The binder covered a stretch of a CopG family transcriptional regulator from Thermodesulfobacteriota where several strands and their connecting loops met a helix. Small and nonpolar residues lay across the middle of this surface, with acidic side chains around its edges.

Target sequence: MASFYGVIHKTEDSDYGLSFPDLPGCITAGSSLEELEVMAKEALTLHLEGMAEDCETIPEPSNYKTIARKHEHDFDFFGITLITIATVQKRTRVNISLAEQDLILIDTAATKLGIDRSAFLVMAGKKIALEKSITHY

Starting binder sequence: MREVRRLLRHLAAELFGRGEIDREVAEEFLDIIEEIRREIEDREARDEIAERIDEYEEVVEEFREGGRRGASRAPFFTAFARVYLEAMRALR

The binder, a 92-residue minibinder, faced the target with its first and fourth helices. All structures and outcomes here came from computational prediction, and nothing was measured in a laboratory. Each design was compared with the parent sequence, meaning the best one found up to that point.

## Design 1

G19S and L85M together were predicted to improve binding. In the binder's fourth helix, L85 had rested against target E42 and A43, and methionine kept both while extending to T28 and M39. In a binder loop, the new S19 met target F75, where glycine had made no lasting contact. A longer, flexible side chain plausibly filled the space beside the target helix better, although either substitution could have supplied the gain. Both were carried forward.

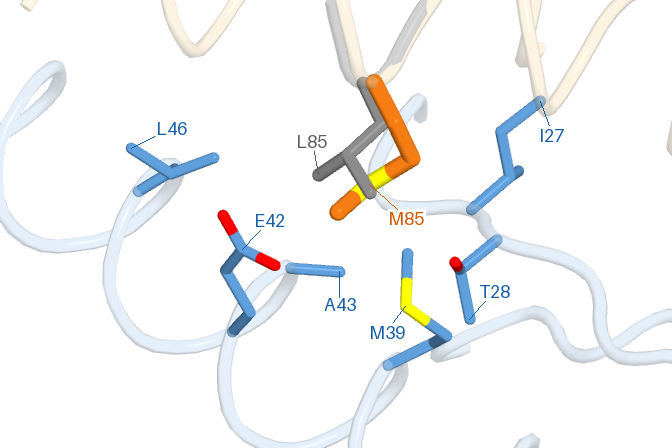
L85M, with the old side chain in gray, the new one in orange, and target residues including T28, M39, E42 and A43 in blue. In every panel, a dashed line is a polar contact in that particular model; only those that persist from model to model count as bonds in the text.

## Design 2

With R2K, M85H and M88V, the modelled interaction became much weaker. In the first helix, binder K2 still touched target D54 but lacked the arginine's salt bridge. Binder H85 hydrogen-bonded to target T28 and E42, and V88 stayed against target L46. Elsewhere, binder F16 lost target H9 and H71. The new hydrogen bonds may not have repaid the cost of putting a polar ring among partly nonpolar neighbors. The parent sequence was kept.

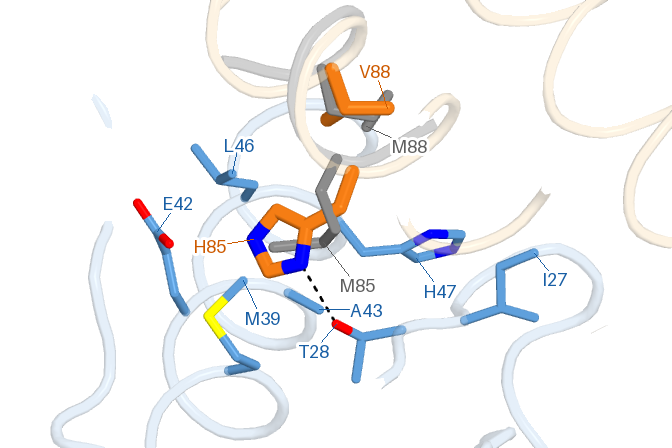
M85H and M88V near target T28, M39, E42, A43 and L46.

## Design 3

The combination of R9K, S19T and R82M scored below the parent sequence. Binder R9 had bridged to target D54 and E56, whereas lysine held only E56 of that pair and also lost G25. Binder M82 exchanged a salt bridge with target D15 for contact with A29 and M39, while T19 still met target F75. Poorer charge pairing along the acidic edges was a likely cost.

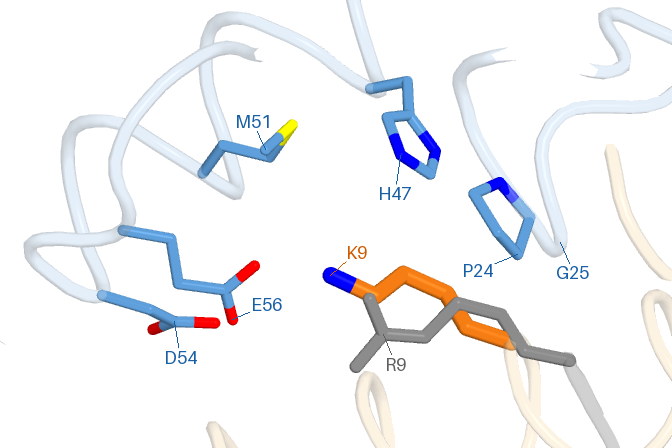
R9K beside target G25, H47, D54 and E56.

## Design 4

F77Y, F80V and M88L were expected to reduce affinity sharply. Binder F77 had lain over target G17, L18 and I27, but tyrosine found no stable partner. Binder V80 only grazed target I27, which phenylalanine had covered, while L88 remained on target L46. An added hydroxyl and a smaller neighbor probably disrupted the nonpolar center of the interface, though their effects could not be separated.

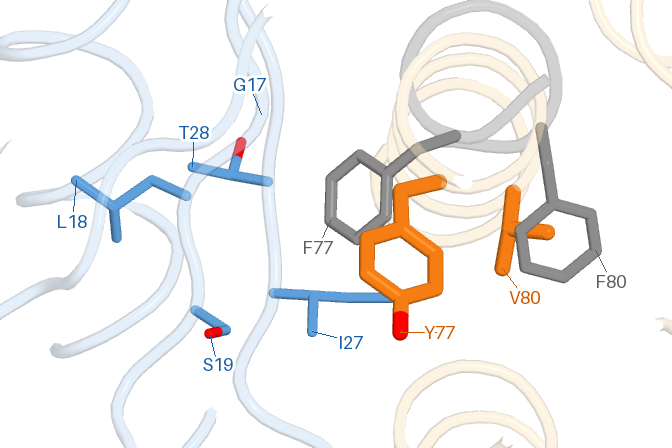
F77Y and F80V over target G17, L18 and I27.

## Design 5

A design carrying T78V and M88L was predicted to bind worse. Binder V78 touched target D15 and A29 just as threonine had, and L88 touched target L46 just as methionine had. Binder R89 lost some contact with target E42, but these conservative substitutions left little in the contacts to explain the decline.

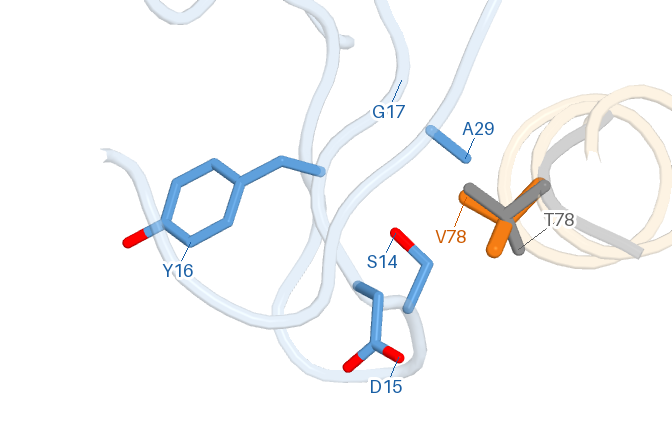
T78V next to target D15 and A29.

## Design 6

A12S, A74T and R89I were predicted to destabilize the complex. Binder S12 gained a hydrogen bond to the backbone of target G25 but left I27. Binder T74 spread beyond target T11 to K10, S14 and D76, hydrogen-bonding to the last. Meanwhile, binder I89 could not keep the salt bridge to target E42, and M88 slipped off target L46. The new polar contacts apparently did not offset these losses.

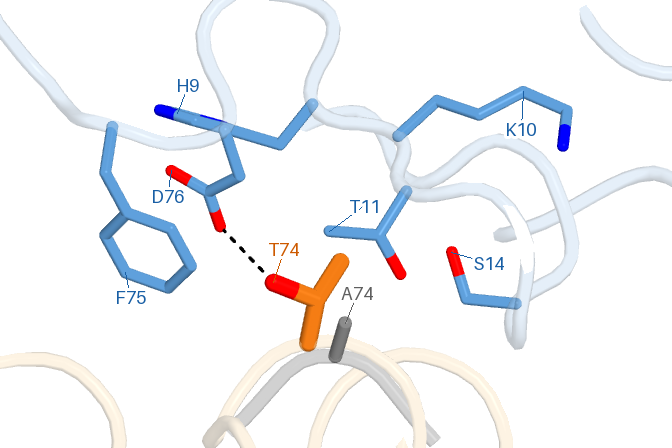
A74T among target K10, T11, S14 and D76.

## Design 7

The modelled interaction weakened with R73Y and Y84N. Binder R73 had formed salt bridges with target D74 and D76 and leaned on F75, whereas tyrosine merely brushed D76. Binder Y84 had hydrogen-bonded to the backbone of target G25. The shorter asparagine stayed beside I27 without making that bond. Both substitutions removed polar links, so either could have contributed.

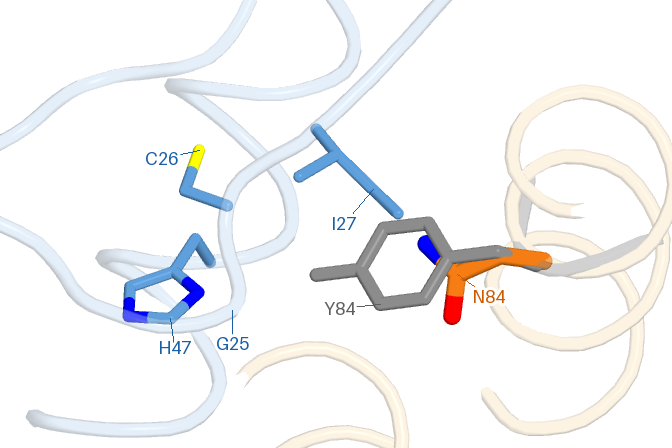
Y84N near target G25 and I27.

## Design 8

R73F with Y84H scored far below the parent sequence. Binder F73 gave up the salt bridges, instead touching target H9 and making a backbone hydrogen bond to D76. Binder H84 retained target I27 but not the bond to G25. In the binder's first helix, R2, R5 and F16 each lost contact too, suggesting a disturbance well beyond the substituted sites.

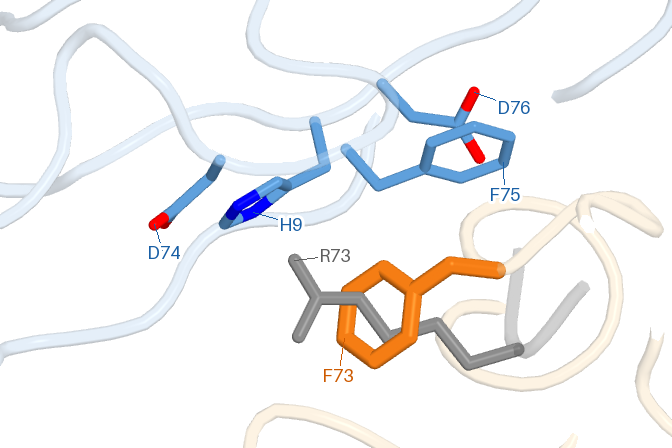
R73F near target H9, D74, F75 and D76.

## Design 9

A13G, G70A and T78V were expected to enhance affinity. Binder A13 had touched target P24, while glycine made only glancing contact with G25. Binder position 70 had no persistent target contact before or after, and V78 kept target D15 and A29. The contacts did not explain the gain. T78V had also appeared in the lower-scoring design 5, so it could not simply be credited. All three substitutions joined the parent sequence.

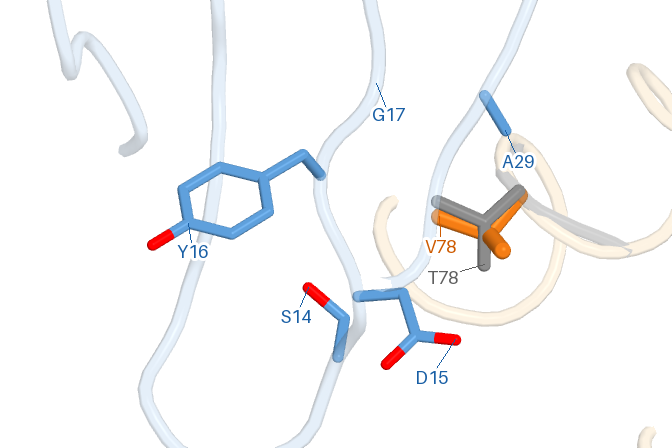
T78V alongside target S14, D15 and A29.

## Design 10

Predicted binding worsened with R5K, V25A and E62T. Binder R5 had lain against target G50 and paired with both E53 and D54, but lysine kept only the bridge to E53. Arginine's broad, charged head can span neighboring carboxylates more readily, which may have mattered here. Binder positions 25 and 62 lay off the interface, though they could have affected the fold. The parent sequence stayed as it was.

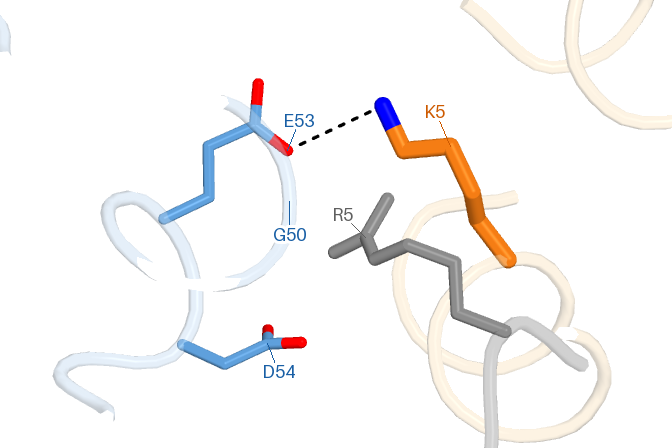
R5K facing target G50, E53 and D54.

## Design 11

E39A, F77L and F80L were predicted to destabilize the complex severely. Binder F77 had contacted target H9, G17, L18 and I27, and leucine reached only G17. Binder L80 scarcely met target I27, while binder position 39 remained away from the target. Shrinking both aromatic side chains at once probably left the nonpolar patch poorly covered.

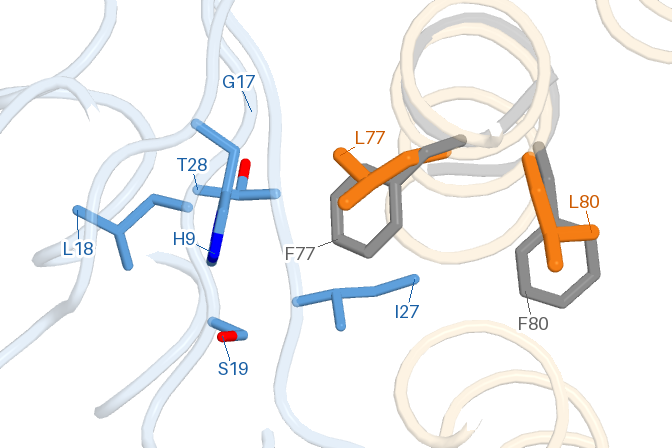
F77L and F80L over target H9, G17, L18 and I27.

## Design 12

The design with R5K, A26G and Y84H was predicted to bind much worse. Binder K5 again held only target E53, and H84 kept target I27 while losing G25 and its backbone hydrogen bond. Binder position 26 did not engage the target, but glycine there may have loosened the second helix. Any of these could have added to the drop.

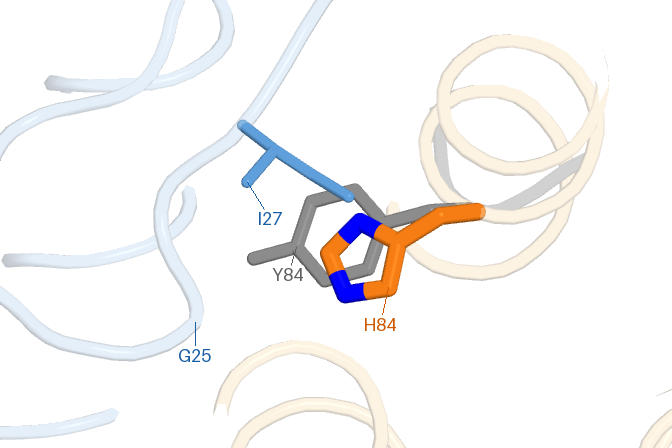
Y84H near target G25 and I27, with the old binder laid onto the new pose.

## Design 13

M1S, R73F and F77L left the expected affinity about the same. Binder position 1 stayed clear of the target, and F73 lost the salt bridge to target D76. This time binder L77 maintained contact with target G17, L18 and I27. The contrast with design 11 suggested that leucine could serve here while binder F80 remained. With no gain, the substitutions were not kept.

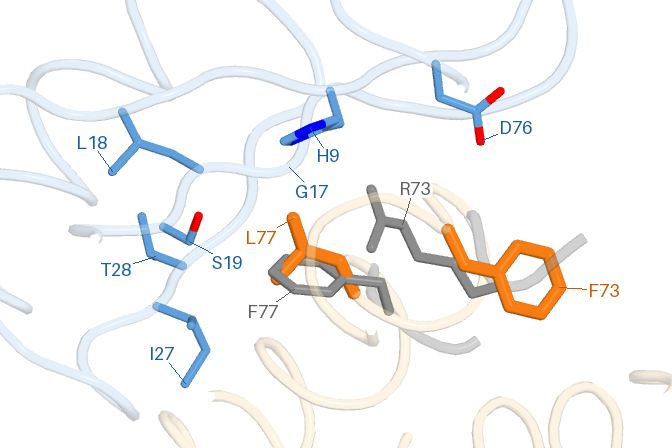
F77L and R73F near target G17, L18, I27 and D76.

## Design 14

E34R and Y84H scored about level with the parent sequence. Binder position 34 lay outside the interface. Binder H84 touched target I27 and, unlike in designs 8 and 12, preserved the hydrogen bond to the G25 backbone. Histidine could therefore stand in for tyrosine in some settings, but the parent sequence was retained.

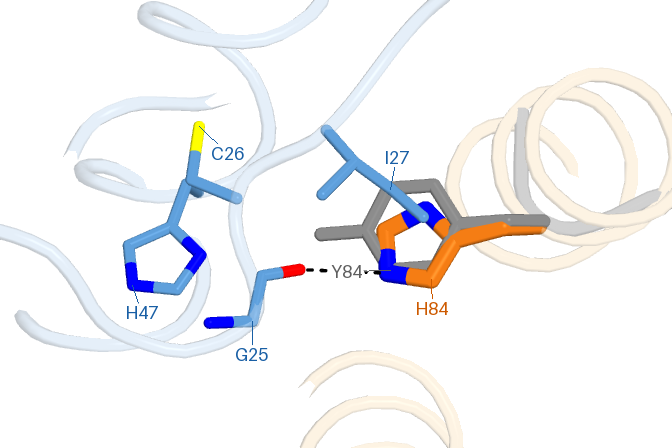
Y84H beside target G25 and I27.

## Design 15

R2F, G13T and Y84F made the modelled interaction far weaker. Binder F2 touched target D54 without a salt bridge, and F84, lacking the hydroxyl, kept target I27 but lost G25. Binder T13 met target P24 and hydrogen-bonded to the G25 backbone, while its neighbor A12 lost target G25 and I27. The larger residue at 13 may have crowded this close approach, compounding the lost polar links.

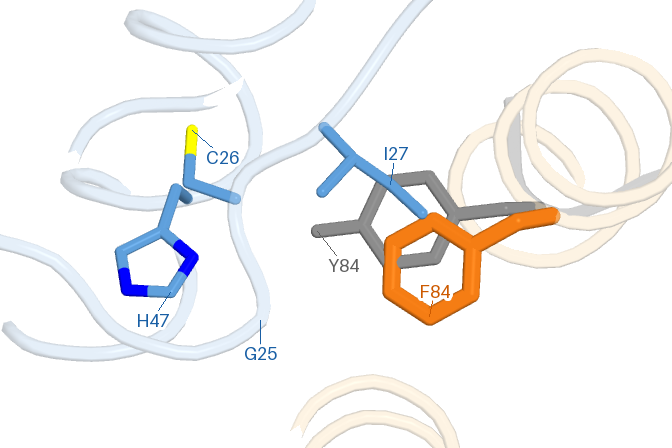
Y84F beside target G25 and I27.

## Design 16

P75E and Y84H were expected to reduce affinity greatly. Binder H84 kept its bond to the target G25 backbone, as in design 14, which directed suspicion toward position 75. There, near the start of the binder's fourth helix, proline had only skimmed target S14, whereas glutamate pressed against D13 and S14. Charge repulsion or the loss of proline's rigidity could have been responsible.

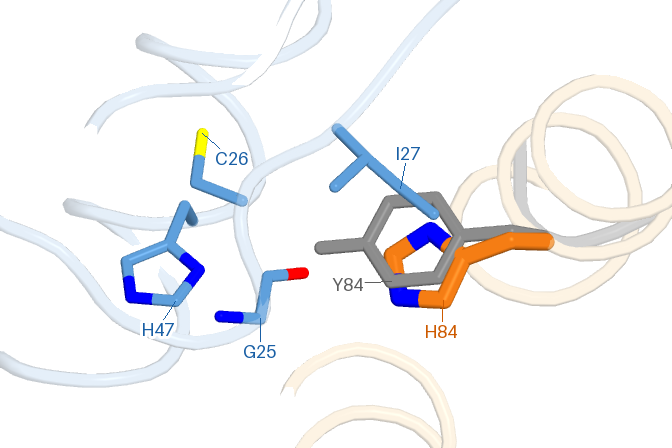
Y84H with target G25, C26, I27 and H47.

## Design 17

F16Y combined with P75I scored far below the parent sequence. Binder F16 had sat among target H9, S19 and H71. Tyrosine hydrogen-bonded to target S19 and touched I27, but left both histidines. Binder I75 contacted target D13 and S14, much as glutamate had. Since isoleucine is uncharged, losing proline or adding bulk offered a better common explanation than repulsion, although F16Y may have shared the blame.

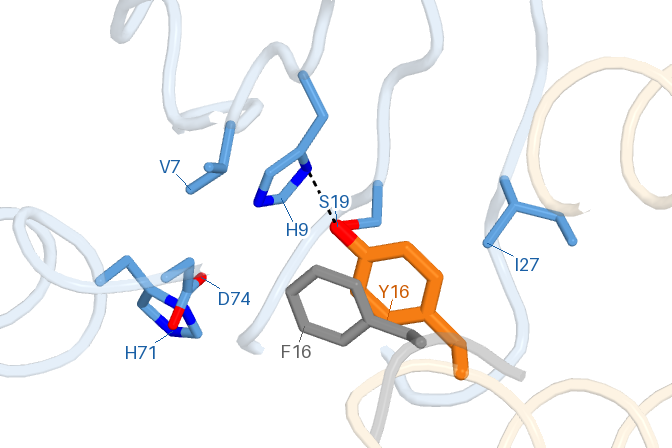
F16Y among target H9, S19, I27 and H71.

## Design 18

R73F and P75E were predicted to destabilize the complex markedly. Binder F73 stayed against target F75 but lost the bridge to D76, and binder E75 again met target D13 and S14. R73F had been tolerated in design 13, so replacing the proline was the likelier cause, though it was never tested alone.

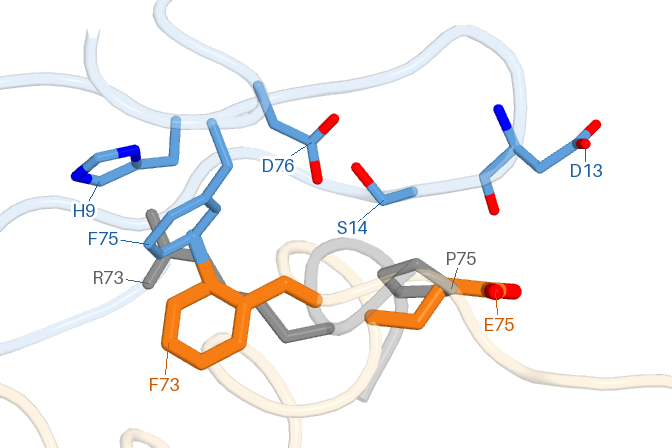
R73F and P75E near target D13, S14, F75 and D76.

The best sequence overall was design 9, carrying A13G, G19S, G70A, T78V and L85M. It was predicted to bind far better than the starting binder, and its interface was modelled with confidence.

Final binder sequence: MREVRRLLRHLAGELFGRSEIDREVAEEFLDIIEEIRREIEDREARDEIAERIDEYEEVVEEFREGGRRAASRAPFFVAFARVYMEAMRALR

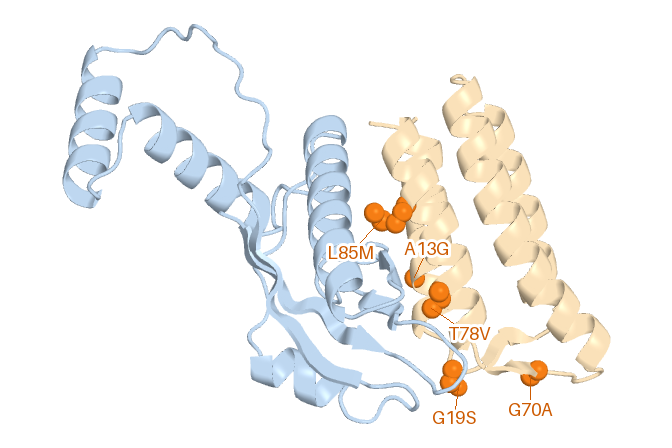
The whole final complex, with the target in pale blue, the binder in pale orange, and side chains that differ from the start as orange spheres.

The predictions favored a nonpolar center, with binder F77 and F80 covering the strands around target I27, A12 close against target G25, and F16 between target H9 and H71. Leucine was tolerated at binder 77 with F80 intact, but designs that shrank residue 80 or added a hydroxyl at 16 or 77 fared much worse. Binder 84 appeared to suit a ring able to hydrogen-bond to the target G25 backbone, which tyrosine did more reliably than histidine. Along the target helix, the favored design placed methionines at binder 85 and 88.

At the acidic edges, the predictions favored arginine at binder 2, 5 and 9, facing target E53, D54 and E56, and at 82 and 89, facing target D15 and E42. Binder R73 seemed more replaceable. Because substitutions always came in groups, these preferences remained inferences. The changes to avoid, by these predictions, were shortening those edge arginines to lysine or removing their charge, stripping aromatic cover from target I27, and replacing binder P75, even with side chains that touched more of the target.